# Binding the helical face of a Micromonospora anti-sigma factor antagonist

The binder covered a largely helical surface of an anti-sigma factor antagonist from Micromonospora. Valine, leucine and alanine side chains formed a nonpolar patch there, bordered by arginines and a short loop. The starting design was a helical minibinder of 65 residues.

Target sequence: MSVVGARFVVMGQREDRFHVEISVDDHVVDVRATGEVDIATVAAFRSALWSAPARPVLRLDLSGVRVLSAAGVRALVAAHLRIRARGGELVLLRPDPVVVRVLRATGLHRVIPIVDPCADRELVAC

Starting binder sequence: MSDYEIFYRALYYAIREYIKDEKEVEKMARFNAKLYKEDEEYYKSEEGREEIEEYKRFIEREEAN

This is the structural model for those sequences.
Amino acid sequence: MSVVGARFVVMGQREDRFHVEISVDDHVVDVRATGEVDIATVAAFRSALWSAPARPVLRLDLSGVRVLSAAGVRALVAAHLRIRARGGELVLLRPDPVVVRVLRATGLHRVIPIVDPCADRELVAC
Amino acid sequence: MSDYEIFYRALYYAIREYIKDEKEVEKMARFNAKLYKEDEEYYKSEEGREEIEEYKRFIEREEAN
């Protein structure tokens, strides 16, 4: 047995730059991204999303993402299309306000479901 | 069908699931579809071409409906 999800190529290259944790269930695959998504890490980000086992729902937790560059946005668009193309749905969890601002600037906040946009622990009264 | 056209049509069908204003759907599809030009090298790779084939299948499914 290998701990493939915990030892993804992305996580094995540079631990603190960007890493992904994947948890797979029958109906949902949870992908938790941590770090910065920019031109240097976007290939790893794409690879993680592409490699996640196909399930009806992919939940991408962005709470640990502090930087989402234009390259990262394009990777999200591509992931959205790929998942929709196979009959699935991409859902974004708890994007940081900076990331939300980027998604709004591109209009993607209206087409990729965002869950708990106001569920930040610090903002209980949303 | 060009890569741009594939991106545009795939985005159009995906966006219209969430947005009902046709003019807005078209505008968003155009805006986001032209972003592929900034990733041109990726879309020439084997992985990128496989991704384009998935978009074609999505389009075919939507149009068969």
């Amino acid at each position: 047995m290998s701990v493939v999800g915990a030892r993804f190529v992305v996580m094995g290259q540079r631990e603190d730059r960007f890493h992904v944790e994947i948890s797979v269930d029958d109906h949902v695959v949870d992908v938790r991204a941590t770090g910065e998504v920019d031109i240097a890490t976007v290939a790893a980000f794409r690879s993680a999303l592409w490699s996640a086992p196909a399930r009806p729902v992919l939940r991408l937790d962005l709470s640990g993402v502090r930087v989402l560059s234009a390259a990262g946005v394009r990777a999200l668009v591509a992931a959205h299309l790929r998942i929709r193309a196979r009959g699935g749905e991409l859902v974004l969890l708890r994007p940081d306000p900076v990331v939300v601002r980027v998604l709004r600037a591109t209009g993607l906040h209206r087409v990729i479901p965002i869950v708990d946009p106001c569920a930040d622990r610090e903002l209980v009264a949303c | 069908m060009s890569d741009y056209e594939i991106f545009y049509r795939a985005l159009y069908y995906a966006i219209r699931e969430y947005i009902k204003d046709e003019k807005e759907v078209e505008k968003m599809a155009r805006f986001n579809a032209k972003l592929y030009k900034e990733d041109e090298e990726y879309y020439k790779s084997e992985e990128g071409r496989e991704e384009i084939e998935e978009y074609k299948r999505f389009i075919e499914r939507e149009e068969a409906n």

All structures and outcomes here are model predictions, and none has been checked by experiment. Each variant was built from and compared with the reference, meaning the best design up to that point.

## 1. N32Y+Y55F

Predicted binding was much stronger with N32Y+Y55F, which became the reference. In binder helix 2, Asn32 had only grazed the target, whereas Tyr32 lay against target Val77 and Leu108 and hydrogen-bonded to the backbone of Thr106 and Leu108. Binder Phe55 lost a hydrogen bond to the target's Ala78 backbone but stayed against Leu81 and Arg82. Tyrosine plausibly suited a nonpolar site edged by available backbone groups, although either substitution could have contributed.

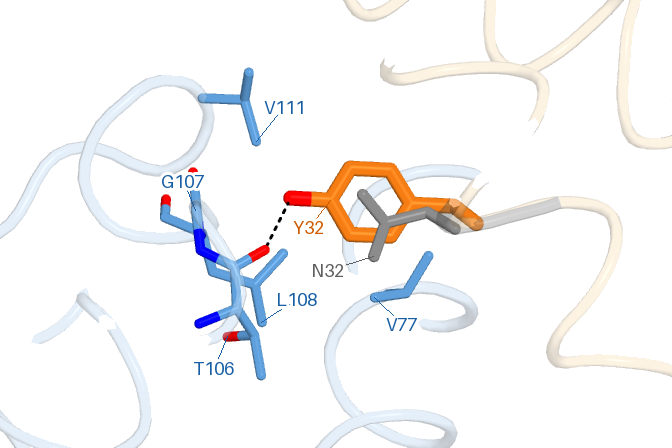
N32Y near target Val77, Thr106 and Leu108, with the old side chain gray, the new one orange and target residues blue. Only one of the repeated predictions is pictured each time, with dashes for its possible hydrogen bonds; only those that persist from model to model count as bonds in the text.

## 2. Y32V+L35D

Y32V+L35D was far less likely to bind, by the model, and yielded no reliable complex. Valine lacked the reach and hydroxyl of binder Tyr32. Aspartate replaced binder Leu35, which had rested against target Arg74, so a complementary charge was not enough to rescue the pair.

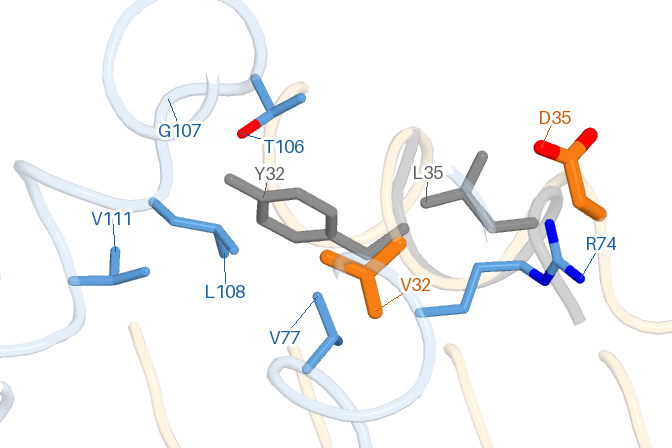
Y32V+L35D laid onto the earlier design's pose, near target Arg74, Val77 and Leu108.

## 3. I15L+E17Q

I15L+E17Q reduced predicted binding. In binder helix 1, Leu15 still met target Val111, and Gln17 gained a hydrogen bond to target Arg84. However, binder Tyr18 left target Pro113, and binder Tyr32 lost its bond to the Leu108 backbone, perhaps outweighing the gain.

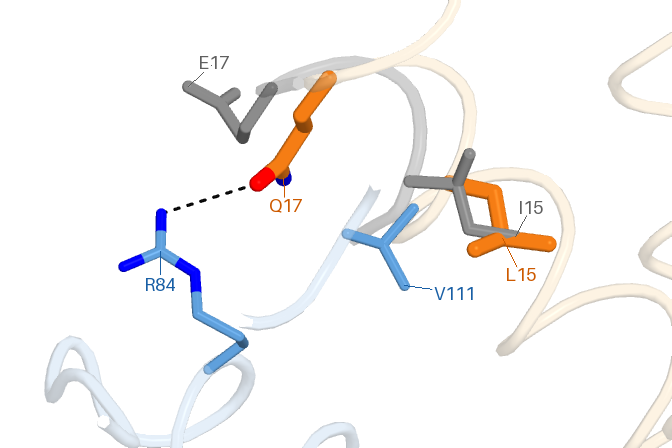
I15L+E17Q with target Arg84 and Val111.

## 4. F58Y+R61S

With F58Y+R61S, predicted binding was essentially unchanged, and the reference was kept. The ring at binder position 58, in helix 4, traded target Leu81 for Arg84 while remaining against Ala85. Ser61 gave up the arginine's hydrogen bond to the target's Ala85 backbone, suggesting that this bond was dispensable here.

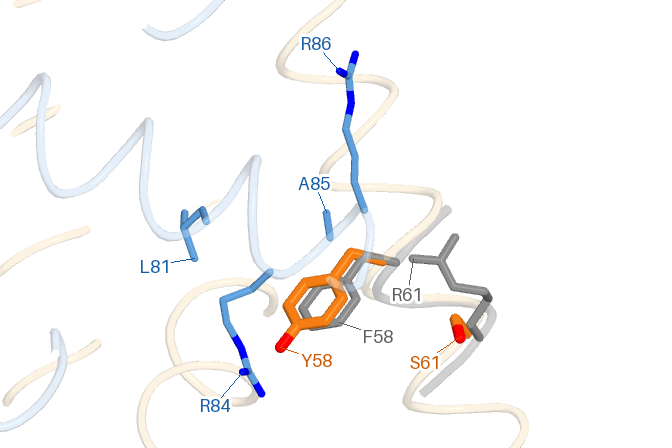
F58Y+R61S with target Leu81, Arg84 and Ala85.

## 5. F7I+Y18I

Predicted binding was much weaker for F7I+Y18I. Binder position 7 only brushed target Leu81, before and after. Binder Tyr18 had spanned target His80, Val111 and Pro113, while isoleucine reached just Val111. Losing the broad ring was a plausible cause, though the substitution at position 7 may also have mattered.

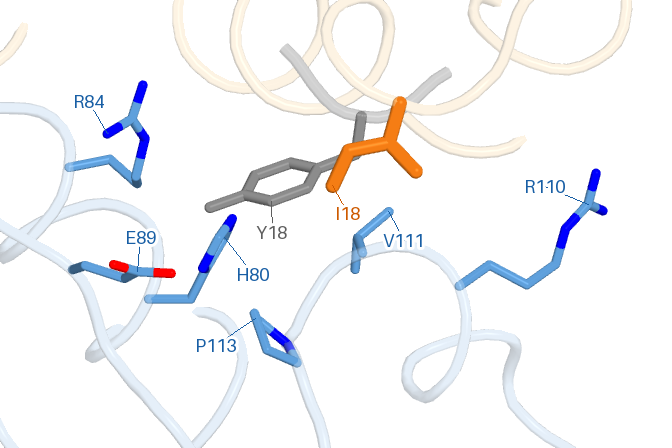
Y18I with target His80, Val111 and Pro113.

## 6. I19Y+E51Y

I19Y+E51Y sharply reduced predicted binding. Binder Tyr19, in a loop, hydrogen-bonded to target Arg110 but lost isoleucine's contact with Val111, and neighboring Tyr18 slipped off target Val111 and Pro113. Binder Tyr51 added target Ala78 to its existing partners, Trp50 and Arg82. Disturbed packing around Val111 or the lost negative charge could have been responsible.

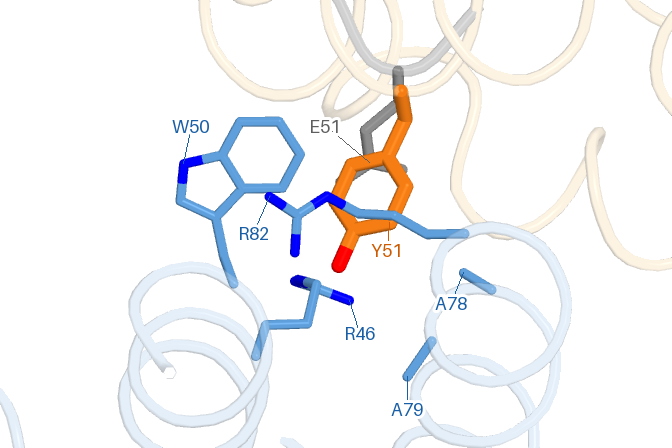
E51Y with target Trp50, Ala78 and Arg82.

## 7. F7N

F7N alone made predicted binding much weaker. Binder Phe7 had scarcely reached target Leu81, and Asn7 hydrogen-bonded to target Arg74 instead. That arginine lost its salt bridge with binder Asp39 and its contact with Glu38. The phenylalanine may have supported the binder's own fold, which its slight target contact would not reveal.

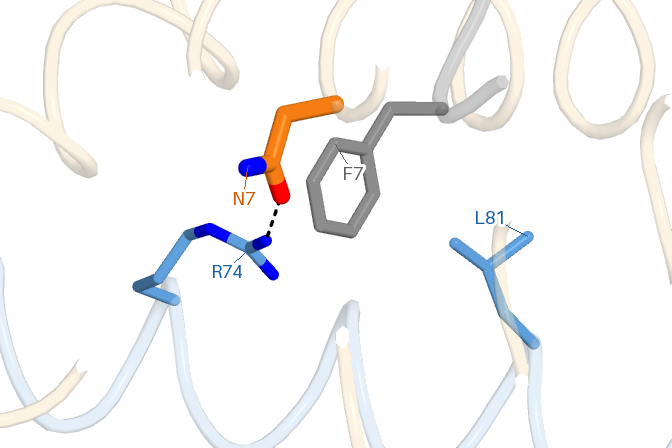
F7N with target Arg74 and Leu81.

## 8. V25A

V25A improved predicted binding and became the reference. Neither side chain at this position in binder helix 2 made lasting contact with the target, and binder Tyr18 lost its contact with target His80, so the contacts did not explain the gain. Alanine's greater preference for helices was one possibility.

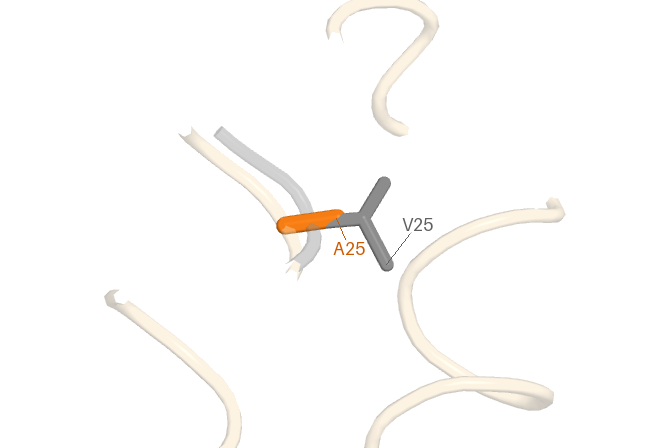
V25A, with no target residue close enough to be drawn.

## 9. Y18L+E51K

The model rated Y18L+E51K far less likely to bind and could not place it confidently. Leucine removed the binder ring that had covered target Val111 and Pro113. Lysine put a positive charge where binder Glu51 had formed a salt bridge with target Arg82, probably introducing repulsion.

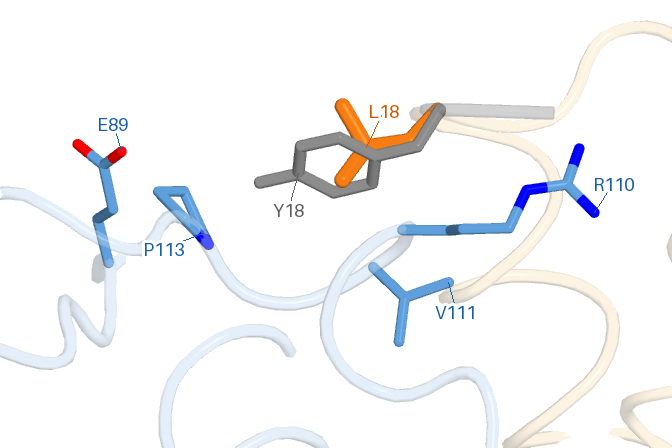
Y18L with target Val111 and Pro113.

## 10. A10L+Y32W

Predicted binding was greatly reduced by A10L+Y32W. Binder Trp32 added contacts with target Val73 and Thr106 but lacked tyrosine's hydrogen bonds to the loop backbone. Binder Leu10 kept alanine's contact with target Leu81, while binder Phe7 and Phe58 lost theirs. Extra bulk at either position may have spoiled the fit.

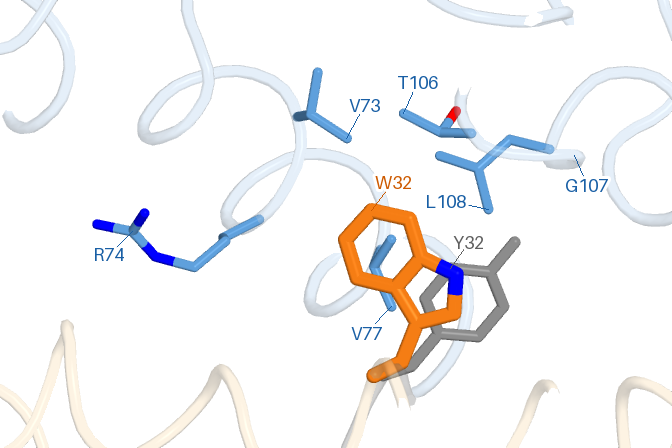
Y32W with target Val73, Val77, Thr106 and Leu108.

## 11. L35V

L35V left the design much less likely to bind, by the model, with no dependable binding arrangement. Binder Leu35 had lain against target Arg74, whose long side chain offers a nonpolar stem. Valine, being shorter and less suited to a helix, probably could not provide the same packing.

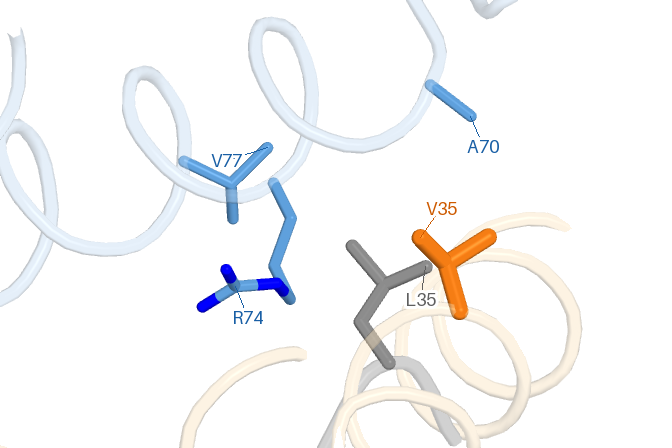
L35V with target Ala70, Arg74 and Val77.

## 12. I15V+D39G

For I15V+D39G, predicted binding was far weaker, and the complex was uncertain. Valine shortened the binder side chain facing target Val111. Glycine removed the loop carboxylate of binder Asp39, which had formed salt bridges with target Arg46 and Arg74. Either loss could have been costly.

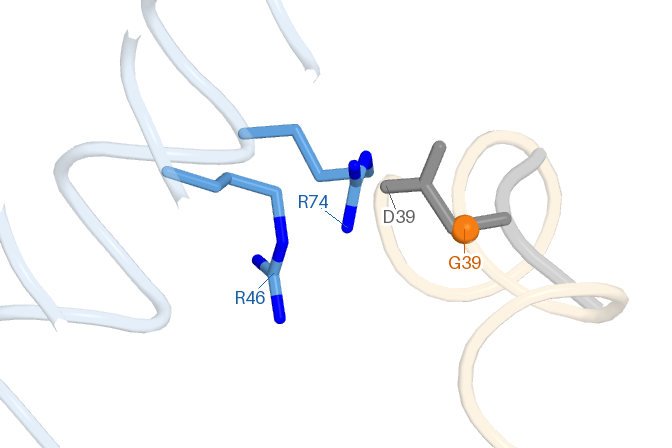
D39G with target Arg46 and Arg74.

## 13. Y32N+F58Y

Y32N+F58Y weakened predicted binding considerably. Binder Asn32 hydrogen-bonded to the target's Thr106 backbone but lost the ring's contacts with Val77 and Leu108. Binder Tyr58 retained target Ala85 but not Leu81. Since F58Y had been tolerated alongside R61S, the loss of Tyr32 was the likelier cause.

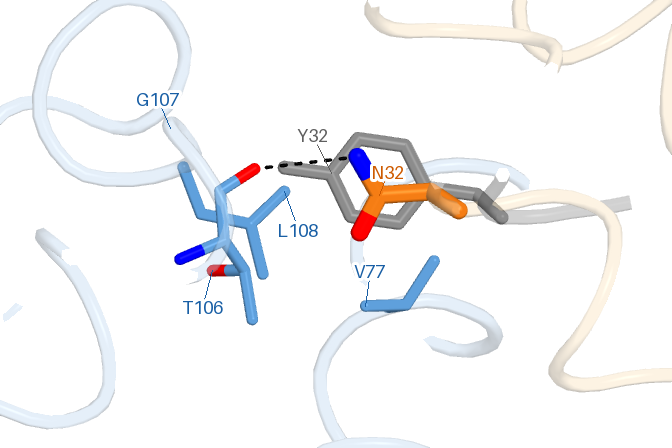
Y32N with target Val77, Thr106 and Leu108.

## 14. E50K+F58K

Predicted binding was much weaker with E50K+F58K. Binder Glu50 had touched target Trp50, and binder Phe58 had covered target Leu81 and Ala85, but neither lysine held a lasting contact. Besides removing nonpolar packing, the pair made helix 4 more positive, a likely disadvantage opposite so many arginines.

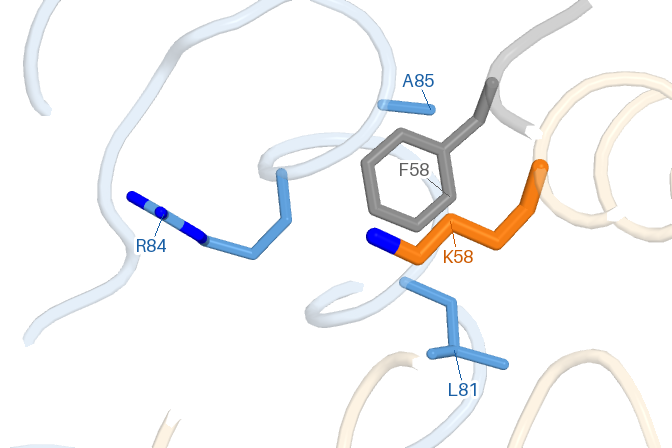
F58K with target Leu81, Arg84 and Ala85.

## 15. E24W+Y32I

E24W+Y32I was far less likely to bind, according to the model, which gave no trustworthy complex. Tryptophan could not replace the salt bridge from binder Glu24 to target Arg110. Isoleucine offered nonpolar surface, but not the hydroxyl with which binder Tyr32 could engage the target loop.

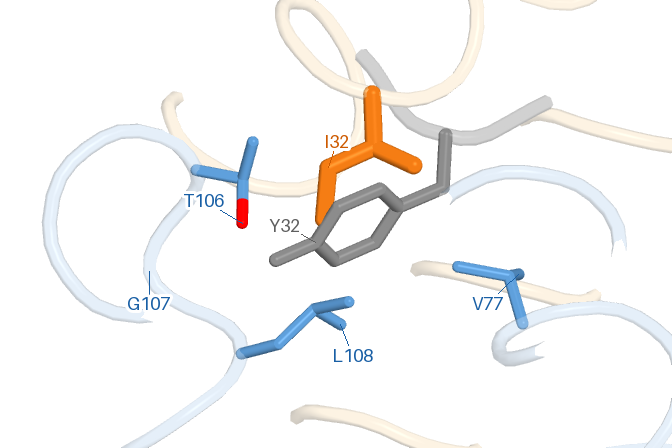
Y32I with target Val77, Thr106 and Leu108.

## 16. F31K+Y36L

F31K+Y36L greatly improved predicted binding and became the reference. Binder Phe31 had only skimmed target Thr106, whereas Lys31 lay along it and hydrogen-bonded to its backbone. Binder Leu36 met target Val77 and Ala78, where tyrosine had made no lasting contact. Binder Tyr32 also gained a bond to the target's Gly107 backbone, and binder Glu38 formed a salt bridge with target Arg74. Helix 2 apparently fitted more closely, but neither substitution was tried alone.

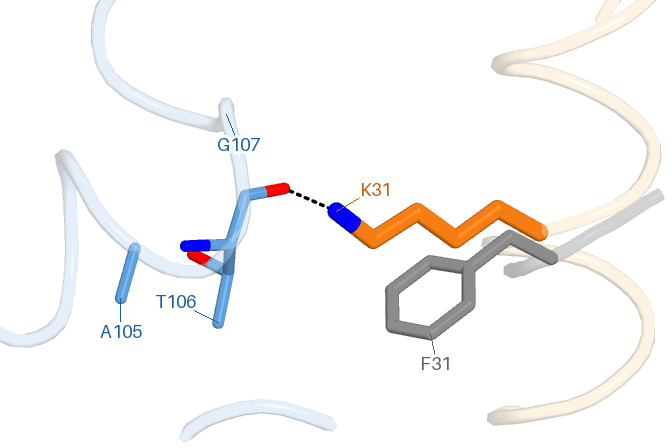
F31K with target Ala105, Thr106 and Gly107.

## 17. Y18F+E47L

Y18F+E47L left predicted binding about the same and was not carried forward. Binder Phe18 stayed against target Val111 and Pro113, losing the His80 contact and a hydrogen bond to Glu89. Binder Leu47 settled against target Trp50, which glutamate had hardly reached. The ring at position 18 seemed more important than its hydroxyl, unless Leu47 compensated.

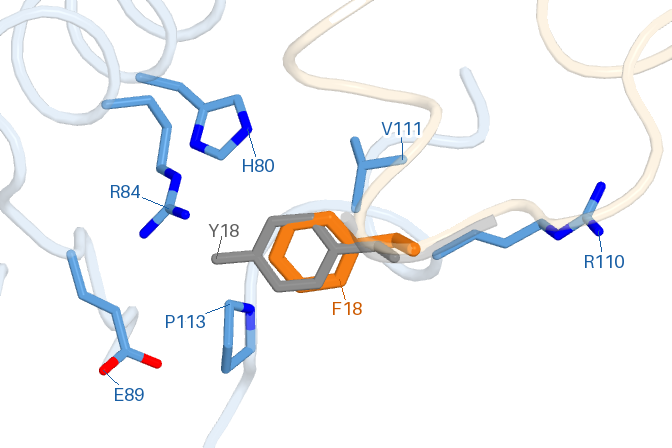
Y18F with target His80, Glu89, Val111 and Pro113.

## 18. E24D+E50D

Predicted binding was effectively unchanged by E24D+E50D, so the reference stood. Binder Asp24 preserved the salt bridge to target Arg110, while binder Asp50 lost contact with target Trp50. Both substitutions kept the negative charge, which may have mattered more than length.

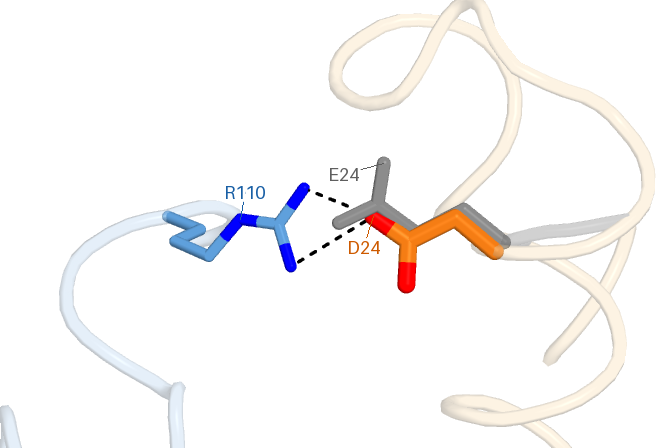
E24D with target Arg110.

## 19. L11F+E51Y

L11F+E51Y gave weaker predicted binding. Binder Phe11 reached target Val77 as well as Leu81, and binder Tyr51 gained target Ala78 at the expense of the Arg82 salt bridge. Binder Tyr18 lost target His80 and Pro113, and binder Phe58 lost Leu81. The larger rings may have displaced useful packing.

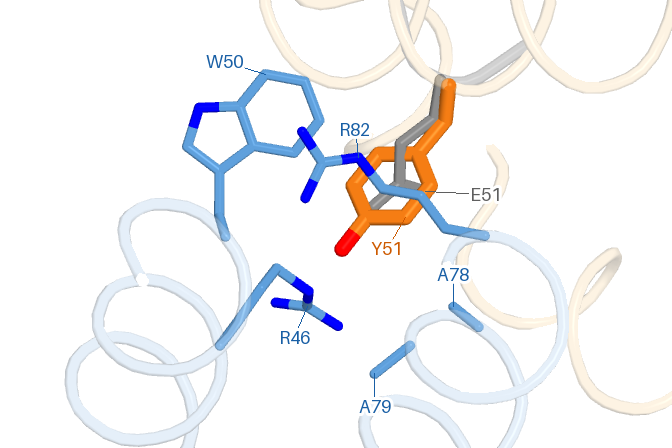
E51Y with target Trp50, Ala78 and Arg82.

## The final design and what the target favors

The best design came from variant 16 and carried V25A+F31K+N32Y+Y36L+Y55F. Its predicted binding was much stronger than that of the starting design, and its interface was modelled with confidence.

Final binder sequence: MSDYEIFYRALYYAIREYIKDEKEAEKMARKYAKLLKEDEEYYKSEEGREEIEEFKRFIEREEAN

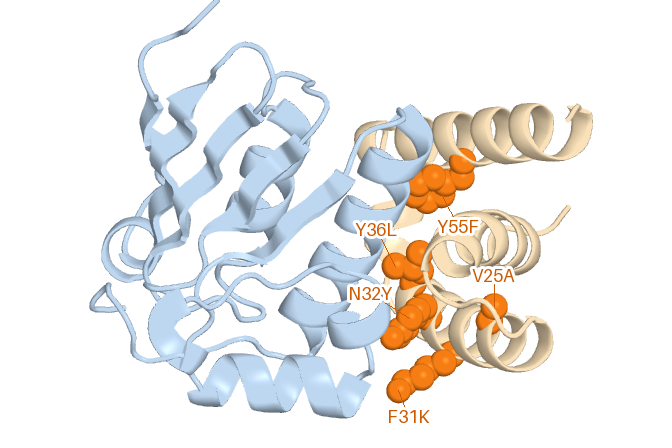
The final complex, with the target pale blue, the binder pale orange and side chains that differ from the start as orange spheres.

The predictions favored tyrosine at binder position 32, covering target Val77 and Leu108 while hydrogen-bonding to the loop backbone. Every replacement fared far worse, although each came with another substitution. They also favored Leu35 against target Arg74, an aromatic ring at position 18 over target Val111 and Pro113, and the pairing of Lys31 with Leu36. Binder Ala10, Leu11, Phe55 and Phe58 surrounded target Leu81, while Ile15 and Ile19 met Val111. Phe7 and Ala25 were preferred despite little or no target contact.

Around this patch, the predictions favored acidic binder residues facing target arginines: Glu or Asp at position 24 for Arg110, Asp39 for Arg46 and Arg74, and Glu51 for Arg82. They argued against removing those charges, adding lysines to helix 4 at positions 50, 51 and 58, shortening Leu35, or enlarging residues that already fitted the nonpolar patch.